# Fitting an antibody to a universal stress protein

A surface that mixes oily and charged side chains poses an awkward chemical problem. Covering hydrocarbon is usually favorable, but burying a charge costs energy unless something replaces the water around it. This site, on a universal stress protein from Intrasporangiaceae, presented that mixture across helices, strands and loops. All structures and binding effects described here were computed, and none was measured.

Target sequence: MIITSPSPPQTPSVRPVAPPEVVAGIVNDGSAAVVAQAAVRLARELGGRVRFVQVLPDGLDDHERADAEAATFGAALRALHGRPRVQATFEAPPGDARELLVRRSRLAMALVVGQDKPGEGAQHGVAAYCQANSGCRVLVVPAPDGR

Starting antibody Fv: VH: DVQLQESGPSLVKPSQTLSLTCSVTGDSITGTDWSWIRKFPGNRLEYMGYVSAVGGTVYNPSLKSRISITRDTSKNQYYLDLNSVTTEDTATYYCANWFGFYWGQGTLVTVSA VL: DIVLTQSPATLSVTPGNSVSLSCRASQSVNINLHWYQQKSHESPRLLIKAASILNSGIPSRFSGSGSGTDFTLSINSVETEDFGMYFCQQLLGQPWTFGGGTKLEIK

The predicted pose of the binder on its target:
């Protein structure tokens, strides 16, 4: 899967023609599948596309990082399966993925993220950060039952 | 597939609480955010608020002291309570999903003595 | 609140002619704008989502354009079933707001 996200310059005289975009912040923490599925469903309903942004937990070694990236790519691919009209891109940014999510949200219709874990939401939670800073509506997806 | 249906009284007296139910079929109310919207006589639409997929609420500040939106996930229903109503609250009340793809048929609620 | 100003308030048109309806936002809403049609005694019907995307089942004579603060709904070759109220709604700034509407009536 190709991971690119060009940001072409915009001029005041050019109307945007890009399809509406749903940005999804996916984390390999048991929520990636439900977040990816919600984002693809919403993009289908909007007639838009999905931009997946991987959010990595702190403290991963190289193998854990590779495993997390493979798992989040797998969740995104599985969510797109059977949905050939939903276009998507996948980003795995260096640095703070939450800041990238907020930046992408300024041109998006919706930002989809998983529910923060207990004790996490005030300082390190992706959902809390996005709700405070997003340029668009934030859909917080509940944690899956039993995972 | 998704259907929304409002239910509740059509007549409410001033100072009472207006209470409505939205029954949702064809989708789980934990899958997205769900809204209440009203239309006044004269065709003015007002977004009242929503309950989120995780149970949080966001209200129109003009109603914040009087409005409550709750849900019962086991019944797949969400609710509107509007306290201390006046005749200015007479409107057709709609439930809808947050992007407006699906709307209920609407229910007219008249507030009069 | 983000105020959406729709113009004209009323538009009388002979079927077969084309029209454009305006929605102007008091501040940028990016592309977070929907257009609805509402006929008497019916629920709003979503026509255009995300400023320019035609909703499923809506005739292709409807189109939307614009971004930021200035939006247009266009109806090419108006038909008699098109009369009614048209509303824009922004979904960026809380509280989400609707425009005051344009009444399209058949001359």
């Amino acid at each position: 899967m190709i991971i690119t996200s060009p940001s072409p310059p915009q001029t005041p005289s050019v109307r945007p023609v890009a399809p509406p975009e749903v940005v999804a912040g996916i984390v390999n923490d048991g929520s990636a599948a439900v977040v990816a599925q919600a984002a693809v469903r919403l993009a289908r309903e909007l007639g838009g596309r999905v931009r997946f942004v991987q959010v990595l937990p702190d403290g991963l070694d190289d193998h854990e990082r590779a495993d997390a990236e493979a798992a989040t790519f797998g969740a995104a691919l599985r969510a797109l399966h059977g949905r050939p009209r939903v276009q998507a891109t996948f980003e795995a940014p260096p640095g703070d993925a939450r800041e990238l999510l907020v930046r992408r949200s300024r041109l998006a219709m919706a930002l989809v993220v998983g529910q923060d874990k207990p004790g996490e939401g005030a300082q390190h939670g992706v959902a809390a950060y996005c709700q405070a800073n997003s340029g668009c509506r934030v859909l917080v997806v509940p944690a899956p039952d039993g995972r | 597939d998704v259907q929304l249906q409002e239910s509740g009284p059509s007549l409410v007296k001033p100072s009472q609480t207006l209470s409505l139910t939205c029954s949702v079929t064809g989708d789980s109310i934990t899958g997205t955010d769900w809204s209440w919207i009203r239309k006044f006589p004269g065709n003015r639409l007002e977004y009242m608020g929503y309950v989120s997929a995780v149970g949080g609420t966001v209200y129109n500040p003009s109603l914040k002291s009087r409005i409550s939106i709750t849900r019962d996930t086991s019944k797949n229903q969400y609710y509107l309570d509007l306290n201390s109503v006046t005749t200015e609250d007479t409107a057709t009340y709609y439930c809808a999903n947050w992007f407006g793809f699906y709307w209920g048929q609407g229910t007219l609620v008249t507030v009069s003595a | 609140d983000i105020v959406l100003t729709q113009s004209p308030a009323t538009l009388s048109v002979t079927p077969g002619n084309s029209v454009s309806l305006s929605c102007r936002a008091s501040q940028s809403v990016n592309i977070n704008l929907h257009w609805y049609q509402q006929k008497s005694h019916e629920s709003p019907r979503l026509l255009i989502k995300a400023a320019s995307i035609l909703n499923s089942g809506i005739p292709s004579r409807f189109s939307g354009s614009g971004s930021g603060t200035d939006f247009t709904l266009s109806i090419n070759s108006v038909e008699t079933e098109d009369f009614g109220m048209y509303f824009c709604q922004q979904l960026l700034g809380q509280p989400w707001t609707f425009g005051g509407g344009t009444k399209l009536e058949i001359k």

HC and LC mark the antibody's heavy and light chains, each numbered sequentially, and unmarked residues belong to the target. Each mutant was built on the best design so far, called the working design. The starting antibody could not be placed reliably on the target.

## The binding loops of both chains

HC p.Thr32Arg, in CDR-H1, produced looser predicted binding than the starting design. It put a long, positive side chain in place of a small, neutral one, but neither version had a dependable pose, so no contact explained the loss.

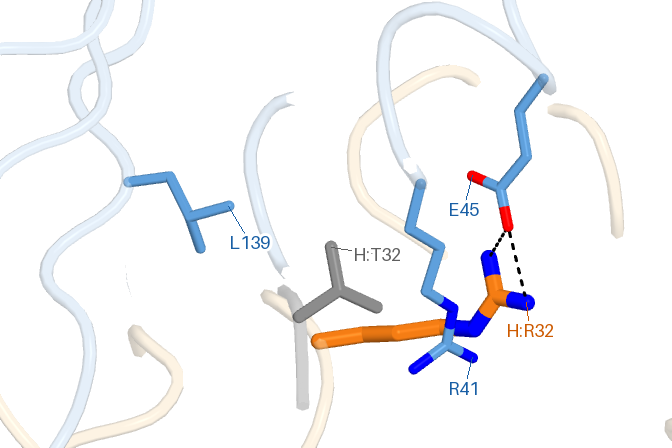
HC p.Thr32Arg with target Arg41, Glu45 and Leu139, showing the old side chain in gray, the new one in orange and the target in blue. In every panel, a dashed line is a polar contact in that particular model; the text follows the consensus of the predictions, so the two can differ.

The modelled interaction of the LC p.Leu92Ser mutant lost strength against the working design. Serine stripped hydrocarbon from CDR-L3, though with the pose still uncertain, the cause remained open.

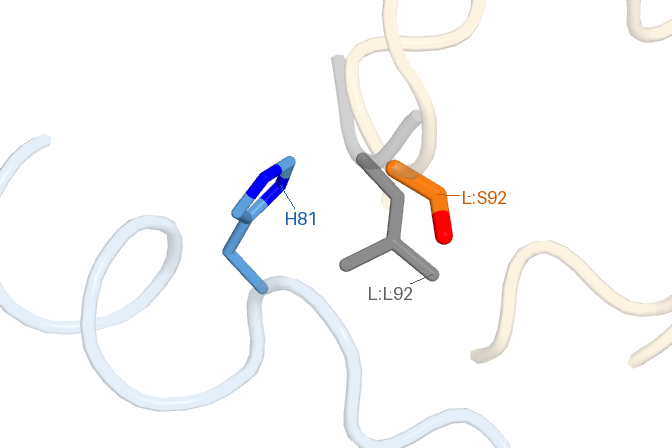
LC p.Leu92Ser with target His81, the old binder laid onto the new pose.

LC p.Ile31Asp, in CDR-L1, was predicted to impair binding. Aspartate is much costlier to remove from water than isoleucine, but there was no trustworthy pose in which to check that explanation.

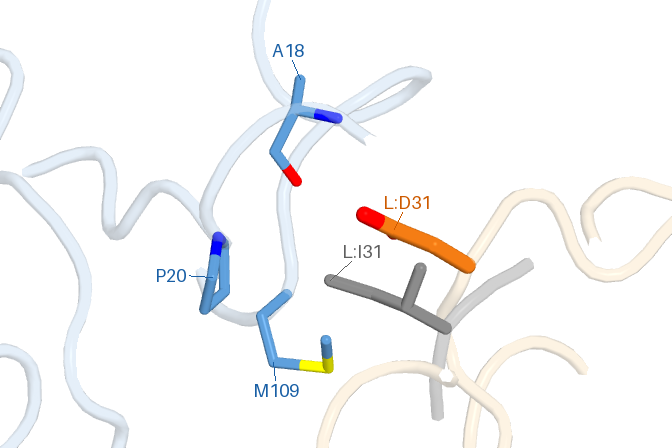
LC p.Ile31Asp with target Ala18, Pro20 and Met109.

Together, HC p.Phe99Trp in CDR-H3 and LC p.Asn30Phe in CDR-L1 gave looser computed binding. Both added aromatic bulk without settling the pose, and their effects could not be separated. The starting antibody remained the working design.

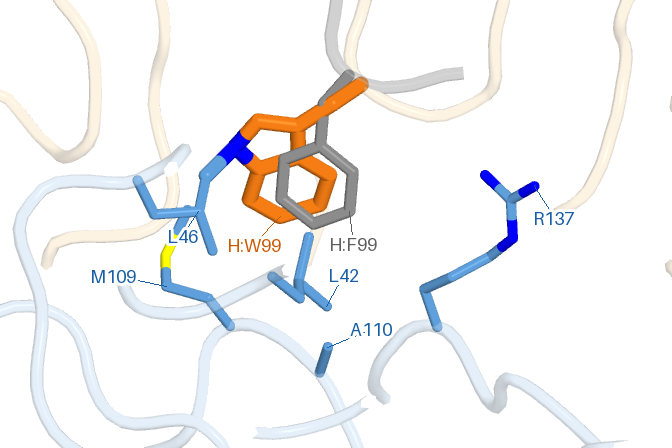
HC p.Phe99Trp with target Leu42, Leu46, Met109, Ala110 and Arg137.

## Around Pro20 and the neighboring helix

With LC p.Ile53Val, in CDR-L2, the predicted interaction gained strength. A credible pose emerged, in which LC Val53 rested against Pro20 in a target loop. Valine keeps isoleucine's branching with one carbon fewer, which may have let it fit more comfortably against the proline ring. This mutant became the working design.

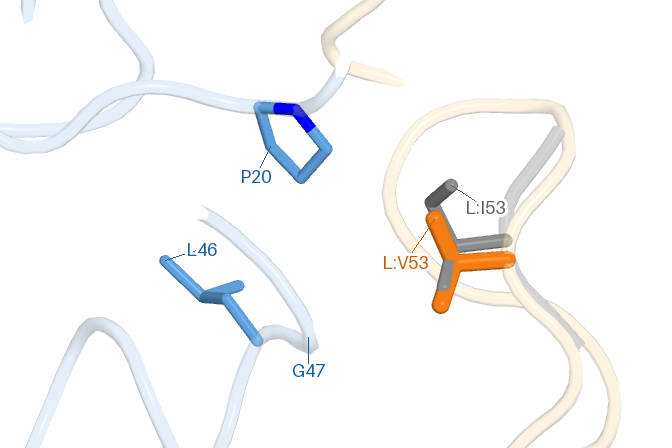
LC p.Ile53Val with target Pro20, Leu46 and Gly47.

HC p.Gly31Asn, in CDR-H1, probably impaired binding, according to the prediction. Glycine had only grazed Leu139, and asparagine grazed Arg41 as well. Such faint contact perhaps failed to compensate for losing glycine's backbone freedom, and the mutation was dropped.

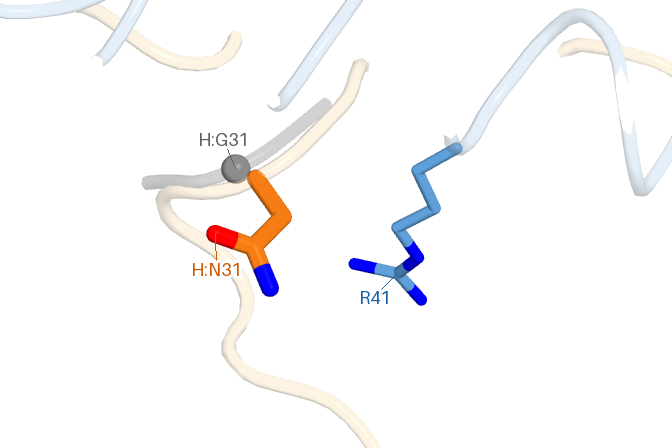
HC p.Gly31Asn with target Arg41.

HC p.Phe99Leu with LC p.Ile31Leu produced far looser predicted binding than the working design. HC Phe99 had nestled among Leu42, Leu46, Met109 and Ala110, while LC Ile31 lay against Pro20. The double mutant no longer had a reliable pose. Both replacements were still hydrophobic, suggesting that shape mattered at one or both positions.

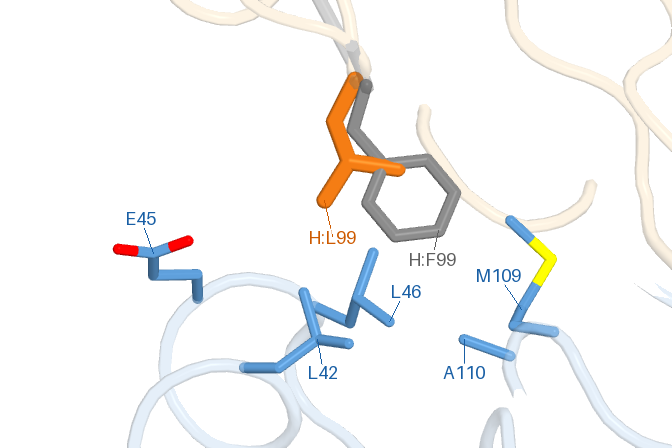
HC p.Phe99Leu with target Leu42, Glu45, Leu46, Met109 and Ala110.

## From Arg137 to Pro142

The mutant combining HC p.Val54Ile in CDR-H2 and LC p.Trp96Phe in CDR-L3 gained predicted strength over the working design. Each new residue kept its predecessor's partners: Gln115, Val140 and Pro142 for HC Ile54, and Arg137 for LC Phe96. Elsewhere, LC Leu92 met Cys136 and HC Phe99 left Leu46. An extra carbon on one side and a smaller ring on the other may have refined the fit, though neither was tested alone. Both were carried forward.

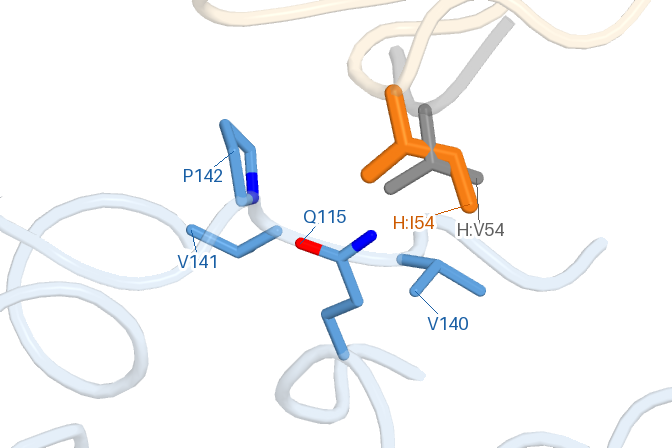
HC p.Val54Ile with target Gln115, Val140, Val141 and Pro142.

HC p.Thr32Ser in CDR-H1, paired with LC p.Leu33Met in CDR-L1, was predicted to impair binding severely. The threonine's faint touch on Leu139 disappeared, LC position 33 had no steady contact before or after, and HC Phe99 regained Leu46. These small shifts did not explain so large a loss. One or both original residues may have supported loop shape, and both were retained.

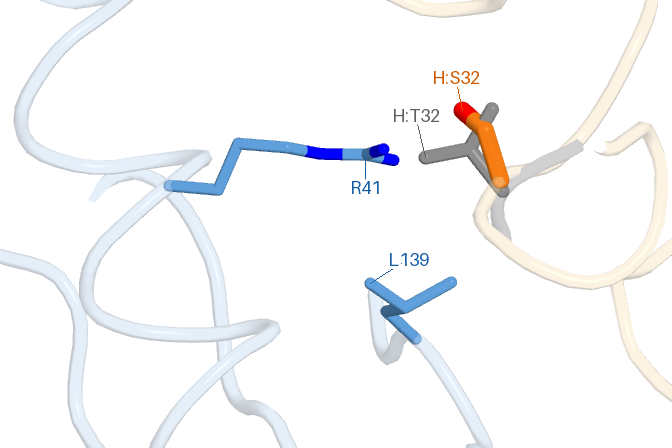
HC p.Thr32Ser with target Arg41 and Leu139.

LC p.Leu91Lys, in CDR-L3, gave much looser computed binding and left the pose uncertain. Leucine had only brushed Arg137, but lysine brought a positive charge to that spot. Repulsion from the arginine, or the cost of burying the charge, could have been responsible.

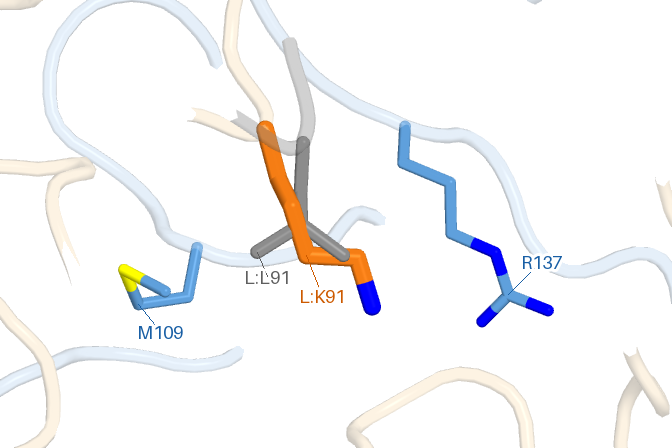
LC p.Leu91Lys with target Met109 and Arg137.

## The helix end at Glu45 and Leu46

The modelled interaction of the HC p.Phe101Arg mutant, altered in CDR-H3, lost a great deal of strength. Phenylalanine had covered Leu42, Glu45 and Leu46, whereas arginine offered a hydrogen bond to the Glu45 backbone. Other contacts shifted too: gains included an LC Lys49 bond to the Leu46 backbone, while HC Phe99 lost Ala110, LC Ile31 lost Pro20 and LC Asn32 lost Met109. New hydrogen bonds apparently could not replace a ring lying across the helix.

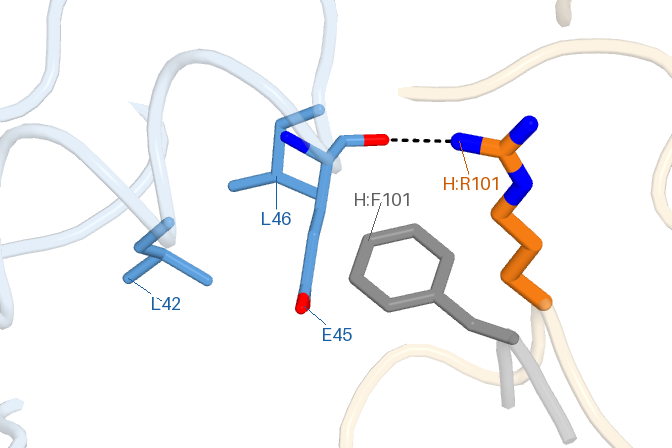
HC p.Phe101Arg with target Leu42, Glu45 and Leu46.

LC p.Lys49Thr, a framework mutation, was expected to impair binding sharply. Lysine had laid its chain along Leu46 and hydrogen-bonded to the Glu45 backbone. Threonine, presumably too short for either job, just skimmed Leu46, and HC Phe99 returning to that leucine did not make up the difference. The working design stayed unchanged.

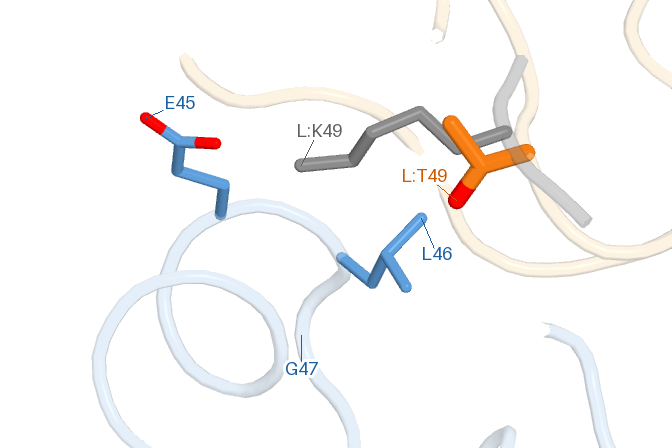
LC p.Lys49Thr with target Glu45, Leu46 and Gly47.

## Arg137, Arg41 and Cys136

HC p.Trp98Asp, in CDR-H3, produced tighter predicted binding than the working design. Tryptophan had spread over Leu42, Ala110, Arg137 and Leu139. Aspartate engaged only Arg137, through a salt bridge, a backbone hydrogen bond and close packing. HC Phe99 traded Met109 for Arg137, and HC Tyr102 gained a hydrogen bond to Glu45. Pairing the arginine's charge seemed worth more than the lost hydrophobic cover, and the mutation was kept.

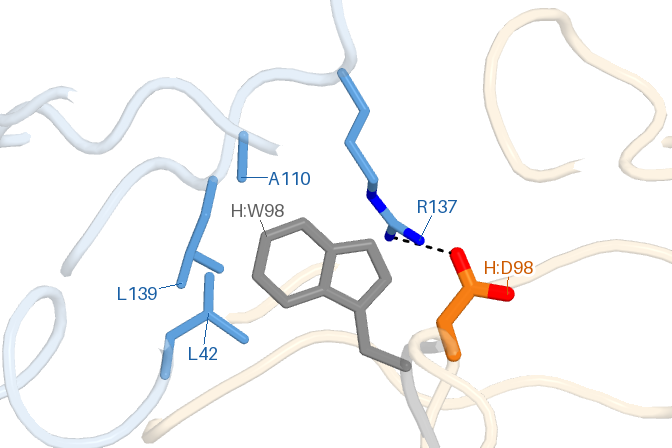
HC p.Trp98Asp with target Leu42, Ala110, Arg137 and Leu139.

With HC p.Asp27Trp in CDR-H1 and LC p.Pro95Ile in CDR-L3, the computed interaction gained strength. A salt bridge to Arg41 gave way to tryptophan packing against it, a pairing that suits arginine's flat, charged tip. LC position 95 made no steady contact in either form, but neighboring LC Gln94 gained a backbone hydrogen bond to Arg137. HC Tyr50 also closed on Arg137, while HC Asp98 kept only its salt bridge. Removing proline may have relaxed the loop, but the credit could not be divided. Both mutations joined the working design.

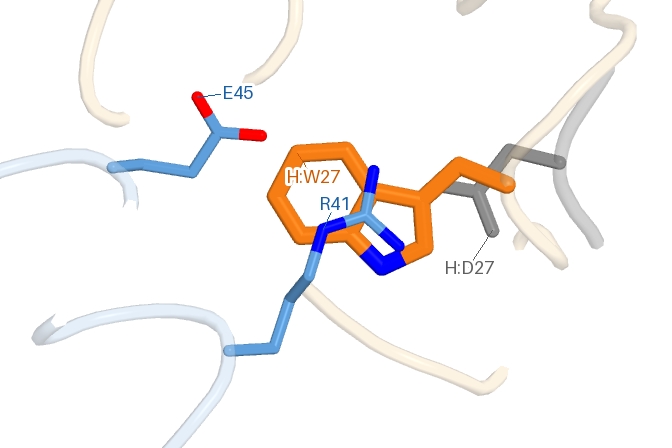
HC p.Asp27Trp with target Arg41 and Glu45.

LC p.Leu92Met, in CDR-L3, made essentially no difference to predicted binding. Leucine's contact with Cys136 became a glancing one with Gly135, and LC Ala50 lost Met109. Given the earlier loss with serine, this position may favor a sizable nonpolar side chain without demanding one exact shape. Leucine stayed.

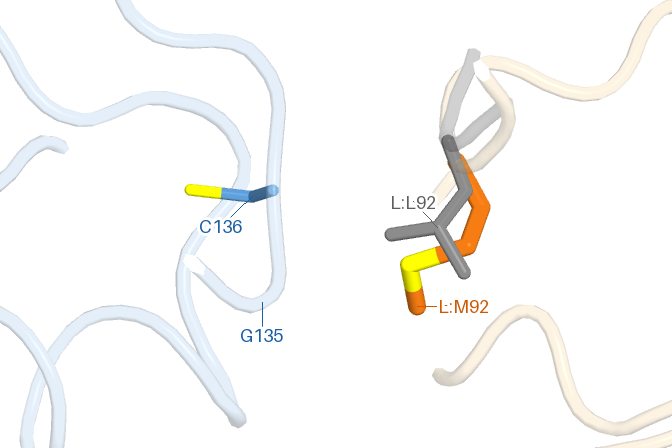
LC p.Leu92Met with target Gly135 and Cys136.

## The whole interface

The best design carried HC p.Asp27Trp, p.Val54Ile and p.Trp98Asp with LC p.Ile53Val, p.Pro95Ile and p.Trp96Phe. It had a confidently modelled interface and far stronger predicted binding than the start.

Final sequences: VH: DVQLQESGPSLVKPSQTLSLTCSVTGWSITGTDWSWIRKFPGNRLEYMGYVSAIGGTVYNPSLKSRISITRDTSKNQYYLDLNSVTTEDTATYYCANDFGFYWGQGTLVTVSA VL: DIVLTQSPATLSVTPGNSVSLSCRASQSVNINLHWYQQKSHESPRLLIKAASVLNSGIPSRFSGSGSGTDFTLSINSVETEDFGMYFCQQLLGQIFTFGGGTKLEIK

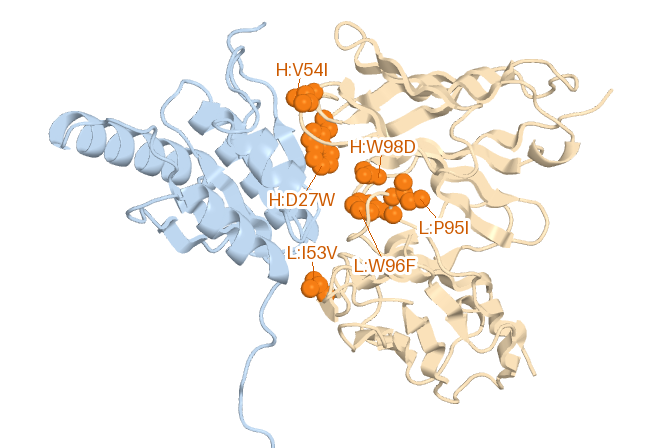
The final complex, with the target in pale blue, the binder in pale orange and side chains that differ from the start as orange spheres.

The predictions favored surrounding Arg137 with acids and aromatic rings: HC Asp33 and Asp98 formed salt bridges, while HC Tyr50, HC Phe99 and LC Phe96 packed against it. Along the helix, they favored phenylalanines at HC 99 and 101 over Leu42, and a long lysine at LC 49 reaching the Glu45 backbone. Arg41 accepted an aromatic partner at HC 27. Compact nonpolar residues suited the prolines, with LC Ile31, Ala50 and Val53 at Pro20 and HC Ile54 at Pro142.

They argued against placing a positive charge beside Arg137, exchanging ring packing on the helix for a hydrogen bond, shortening LC Lys49, and assuming that a residue with little target contact was free to change.